The surface this binder covers is a stretch of helix and loop where exposed hydrophobic side chains lie among histidines and charged residues. It belongs to a thiamine phosphate synthase/TenI domain-containing protein from Pedobacter.

Target sequence, possibly one domain of the protein: MNVIVIANPAIIDNESNKINQLFESGLDIFHLRKDSCTSAYCKQLISEIDEVYHDRIALHQYHELTDYFGIKRLHYKEEHRKQLQEAKTMFNLKGTVLSTSIHQLEEVNNLQGFDYTFFGPVFNSISKPGYAGVLNQDFKLPQRLNSTKLIALGGIDAENAETLHSMGFDGVALLGFIWNDPSKAIRNFKSIQERC

Starting minibinder, 77 residues long: MREELEELEEFLDEMIEEVKAGAEKFFDGLEKAKEEYEEAGEDLEGEFEEIEYIFSRFLLKVLDGIFELQEIVERML

All structures and changes in binding described here are computed, not measured.

The binder engages the target through two helices. On the first, Ile16, Lys20, Ala23 and Phe27 follow the target from Gln83 to Lys88. On the second, Leu59, Leu60, Leu63 and Phe67 form a hydrophobic face around target Leu84 and Thr89. Each variant is built on the best design so far, called the working design, and every mutation is in the binder.

The first variant, Ile16Glu with Ala23Leu, underperforms in silico. Originally, Ile16 rests against target Gln83 and Ala23 against target Ala87. The variant cannot be placed reliably, so its contacts are unknown. A charge at a packing position, or extra bulk in a close fit, could be responsible.

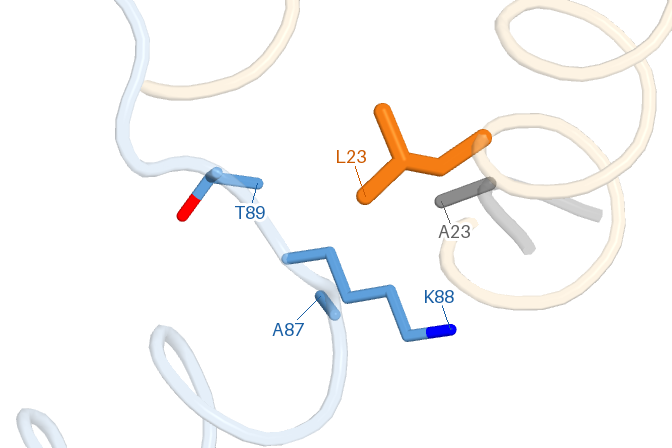
Ala23Leu near target Ala87, Lys88 and Thr89, with the old side chain gray, the new one orange and target residues blue. Dashes in these pictures mark polar contacts in a single prediction; the text follows the consensus of the predictions, so the two can differ.

Ile16Thr with Glu52Tyr is predicted to be strongly deleterious. Threonine offers target Gln83 less nonpolar surface, while tyrosine puts a ring where Glu52, on the second helix, lies against target Met90. With no trustworthy model of this complex, either mutation could be at fault.

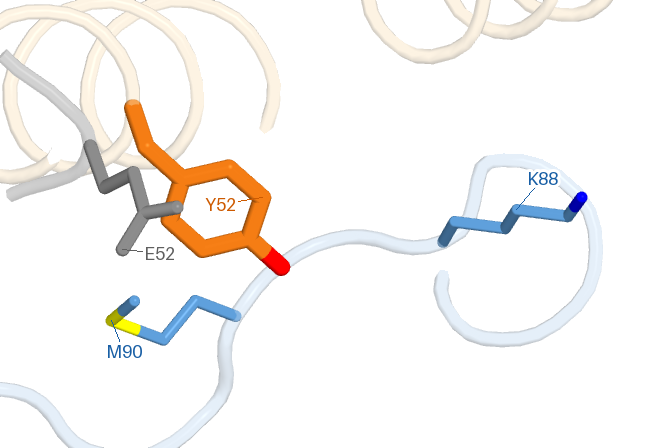
Glu52Tyr beside target Lys88 and Met90.

Together, Phe67Asn and Glu68His are predicted to destabilize the complex greatly. In the working design, Phe67 nestles among target His80, Gln83 and Leu84, and Glu68 hydrogen-bonds to the backbone of target Tyr62. The new arrangement is uncertain, but a small amide seems a poor substitute for a broad aromatic surface, and the hydrogen bond may be lost too.

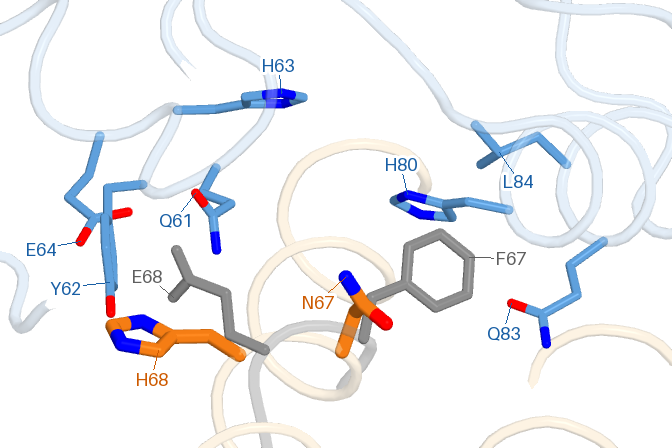
Phe67Asn and Glu68His, with target Tyr62, Glu64, His80, Gln83 and Leu84.

The variant carrying Leu59Phe and Phe67Ser underperforms badly in silico. It enlarges the leucine that meets target Thr89 and removes the ring beside target Leu84. No dependable binding geometry emerges, leaving crowding at one site and a cavity at the other as possible explanations.

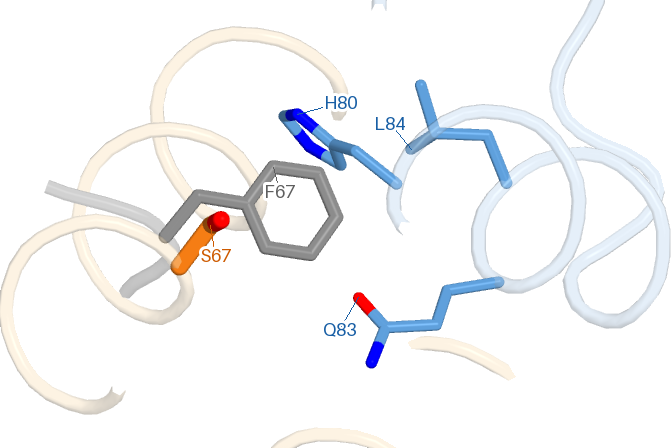
Phe67Ser facing target His80, Gln83 and Leu84.

Glu24Tyr plus Glu71Leu is predicted to be neutral. Glu24 only grazes target Lys88, and the tyrosine finds no lasting partner. Leu71 trades a salt bridge to target Lys77 for packing against that lysine and His80. Binder Glu74 takes over the salt bridge, which may compensate, while Glu52 leaves target Met90. Neither mutation is kept.

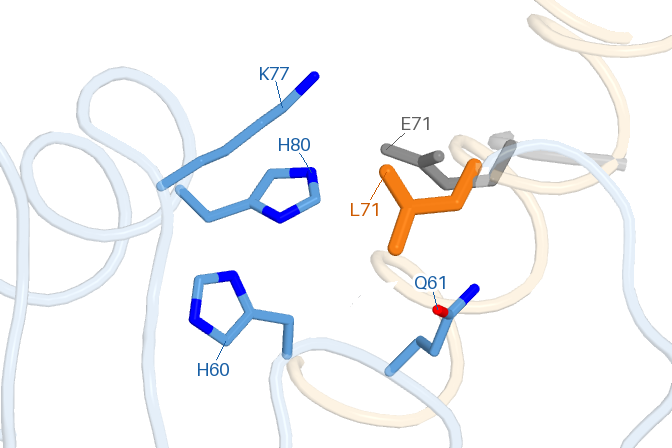
Glu71Leu near target Lys77 and His80.

Pairing Ile16His with Lys20Arg is predicted to be very harmful. Lys20 normally lies along target Glu86 and Ala87, forming a salt bridge with the glutamate. Arginine preserves the charge but changes its shape, and histidine brings a polar ring toward target Gln83. The modelled placement is too doubtful to show which matters.

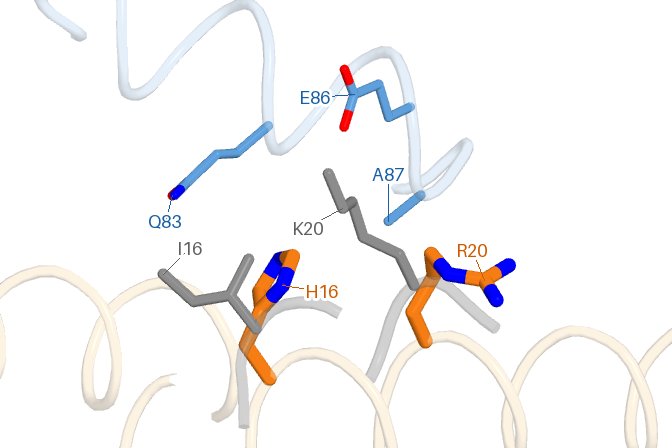
Ile16His and Lys20Arg, with target Gln83, Glu86 and Ala87.

With Ser56Phe and Phe67Gln, the binder underperforms by a wide margin in silico. Ser56 only brushes target Thr89 and Met90, and a phenylalanine may not fit there. Glutamine, meanwhile, gives up the aromatic surface at position 67. Both explanations are tentative, since the variant has no well-defined position on the target.

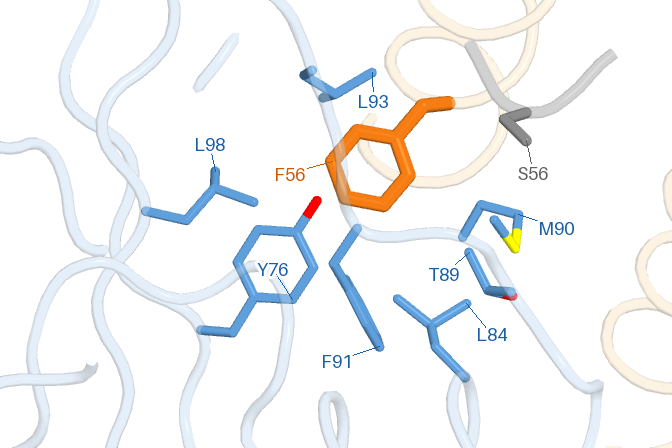
Ser56Phe among target Tyr76, Leu84, Thr89, Met90 and Leu93.

Ser56Val and Arg75Asp are predicted to be harmless, though no improvement. Valine settles against target Thr89, while position 75 stays at the fringe near target Ser36 despite its charge reversal. Binder Glu74 gains a salt bridge to target Lys77, and Glu52 loses contact with target Met90. These changes may cancel, and the working design stays as it is.

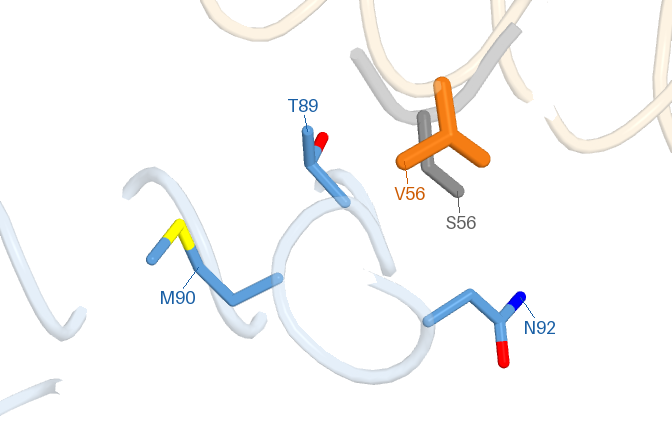
Ser56Val beside target Thr89, Met90 and Asn92.

For Ile16Leu with Gly29Ala, the predicted effect is neutral. Leucine leans on target Gln83 as isoleucine does, suggesting that either aliphatic shape serves. Position 29 makes no persistent target contact before or after, and binder Glu24 now packs against target Lys88. This pair is not carried forward.

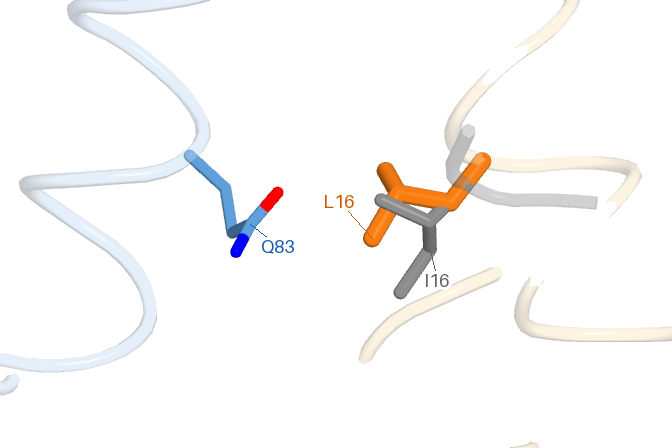
Ile16Leu next to target Gln83.

Combining Ala23Leu and Phe67Asn is predicted to be highly deleterious. The pair adds bulk opposite target Ala87 and removes it opposite target Leu84, and the complex cannot be modelled with confidence. Each mutation has already appeared in an underperforming variant, but neither has been tested alone.

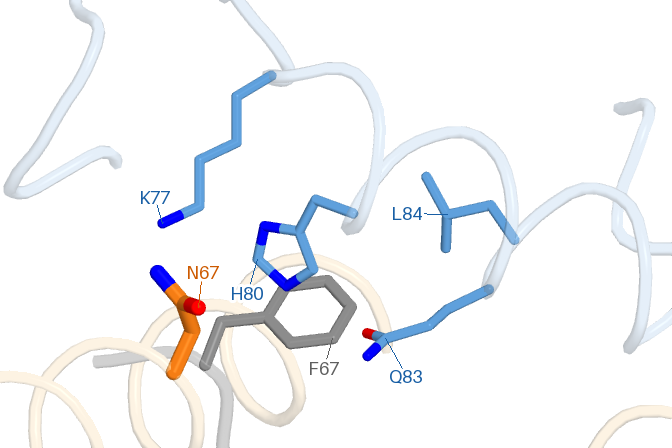
Phe67Asn with target Lys77, His80, Gln83 and Leu84.

Lys20Arg with Phe67Val is predicted to destabilize the complex severely. Valine is hydrophobic but probably too short to span target His80, Gln83 and Leu84 as the ring does. Arginine could also disturb the salt bridge to target Glu86. No reliable structure is available to distinguish these possibilities.

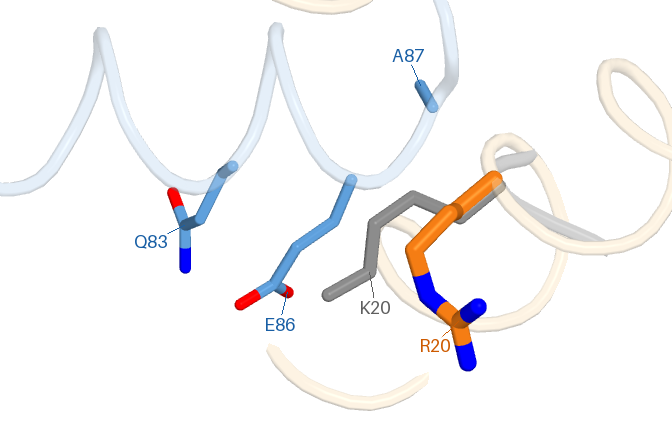
Lys20Arg, overlaid on the working design's pose, near target Gln83, Glu86 and Ala87.

The variant with Ile16Leu and Glu24Arg greatly outperforms the working design in silico. Leu16 keeps the contact with target Gln83. Where Glu24 only skims target Lys88, Arg24 extends along target Glu86, Ala87 and Lys88 and hydrogen-bonds to the backbone of Glu86. Binder Lys20 shifts its packing from target Glu86 to Gln83, Phe27 reaches target Thr89, and Glu68 gains a hydrogen bond to the backbone of target His63.

Because Ile16Leu is neutral alongside Gly29Ala, arginine is the likelier source of the gain. Its long side chain provides packing surface and ends in donors suited to a backbone carbonyl. Both mutations enter the working design.

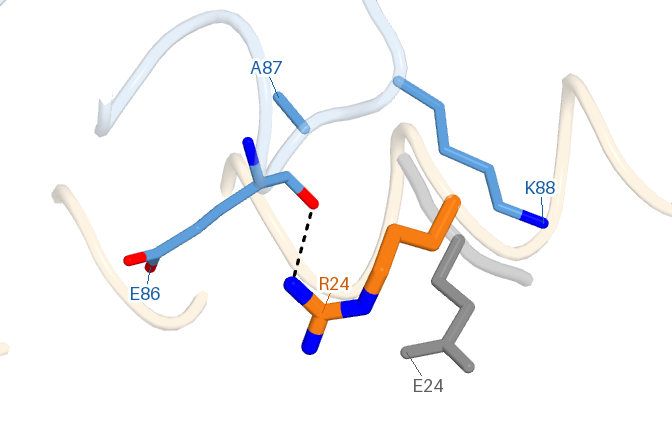
Glu24Arg alongside target Glu86, Ala87 and Lys88.

Leu60Arg with Glu71Asp is predicted to be harmful. In the working design, Leu60 sits against target Tyr76, Leu84 and Leu93. Arginine loses Leu84 and brings a charge into this largely nonpolar patch. Binder Phe67 also loses touch with target Tyr76, although Ser56 gains packing on target Met90. Since Asp71 retains the salt bridge to target Lys77, position 60 is the more plausible cause, though it is not isolated.

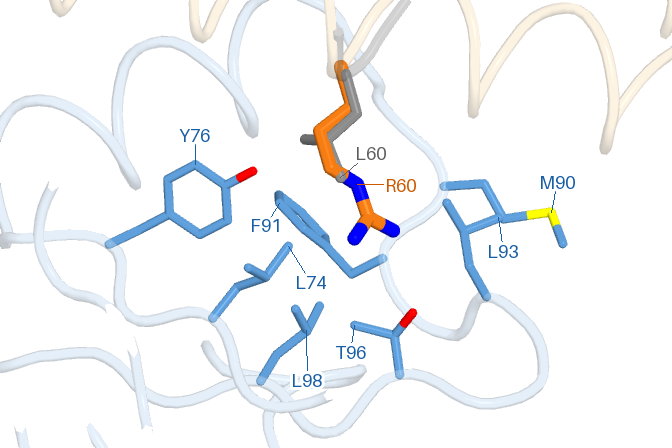
Leu60Arg among target Leu74, Tyr76, Met90, Phe91 and Leu93.

Ala23Gly with Ser56Asn is predicted to be beneficial. The serine makes only glancing contact with the target, whereas Asn56 packs against target Met90 and hydrogen-bonds to its backbone and to target Asn92. Glycine gives up most of the contact with target Ala87, and binder Phe27, Tyr53 and Phe67 lose packing on target Thr89, Leu93 and Tyr76, respectively. The amide's hydrogen bonds may outweigh these losses, but glycine's own contribution is unknown. Both mutations are carried forward.

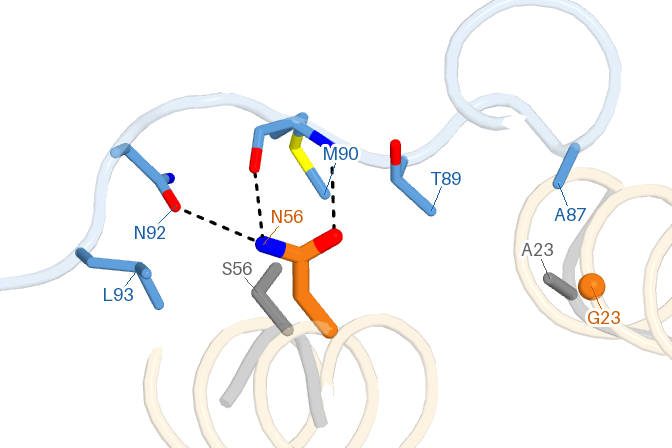
Ala23Gly and Ser56Asn, with target Ala87, Met90 and Asn92.

Introducing Glu17Pro and Glu68Arg is predicted to be strongly deleterious. Arg68 stays against target Tyr62 and replaces a like-charge approach to target Glu64 with a salt bridge, while Glu71 gains a hydrogen bond to target His80. However, binder Asp64 loses its hydrogen bond and packing with target His63, and position 17 loses its faint contact with target Gln83. Proline lacks a backbone NH and may distort the first helix. A new salt bridge alone does not guarantee a better prediction, and the variant is dropped.

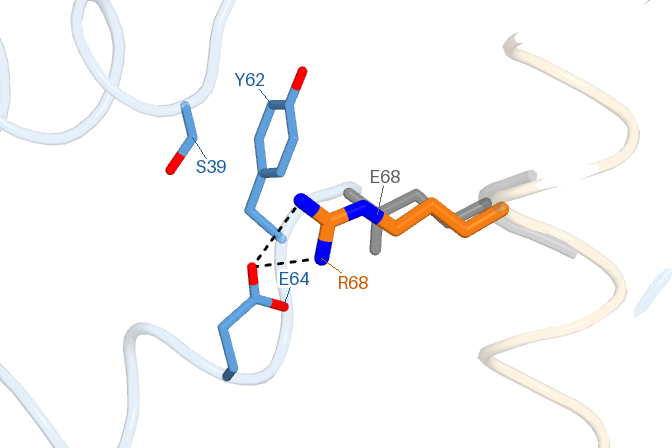
Glu68Arg near target Ser39, Tyr62 and Glu64.

The best design overall carries Ile16Leu, Ala23Gly, Glu24Arg and Ser56Asn, and it far outperforms the starting design in silico.

Final sequence: MREELEELEEFLDEMLEEVKAGGRKFFDGLEKAKEEYEEAGEDLEGEFEEIEYIFNRFLLKVLDGIFELQEIVERML

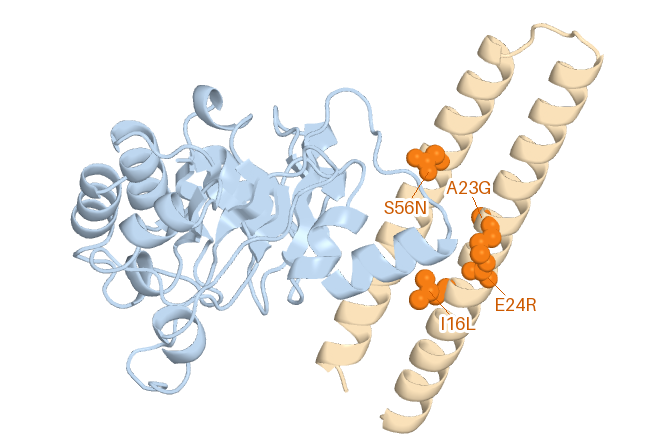
The final complex, with the target pale blue, the binder pale orange and side chains that differ from the start as orange spheres.

For this target, the predictions favor a hydrophobic center on the binder's second helix: leucines at 59, 60 and 63 over target Leu84, Thr89 and Leu93, and phenylalanine at 67 against target His80, Gln83 and Leu84. On the first helix, they favor isoleucine or leucine at 16 and a small residue at 23, with Phe27 covering target Lys88 and Met90.

Around that center, they favor polar side chains that reach the target's backbone, namely arginine at 24 and asparagine at 56. In the final model, binder Lys20, Asp28 and Glu71 pair with target Glu86, Lys88 and Lys77, respectively, and Asp64 hydrogen-bonds to target His63, though position 71 appears tolerant of change.

Because the mutations come in pairs, the cautions are inferences. The most consistent is against replacing Phe67 with a smaller or polar residue. The predictions also discourage polar residues at 16, bulk at 23, arginine at 20 or 60, and proline within the first helix.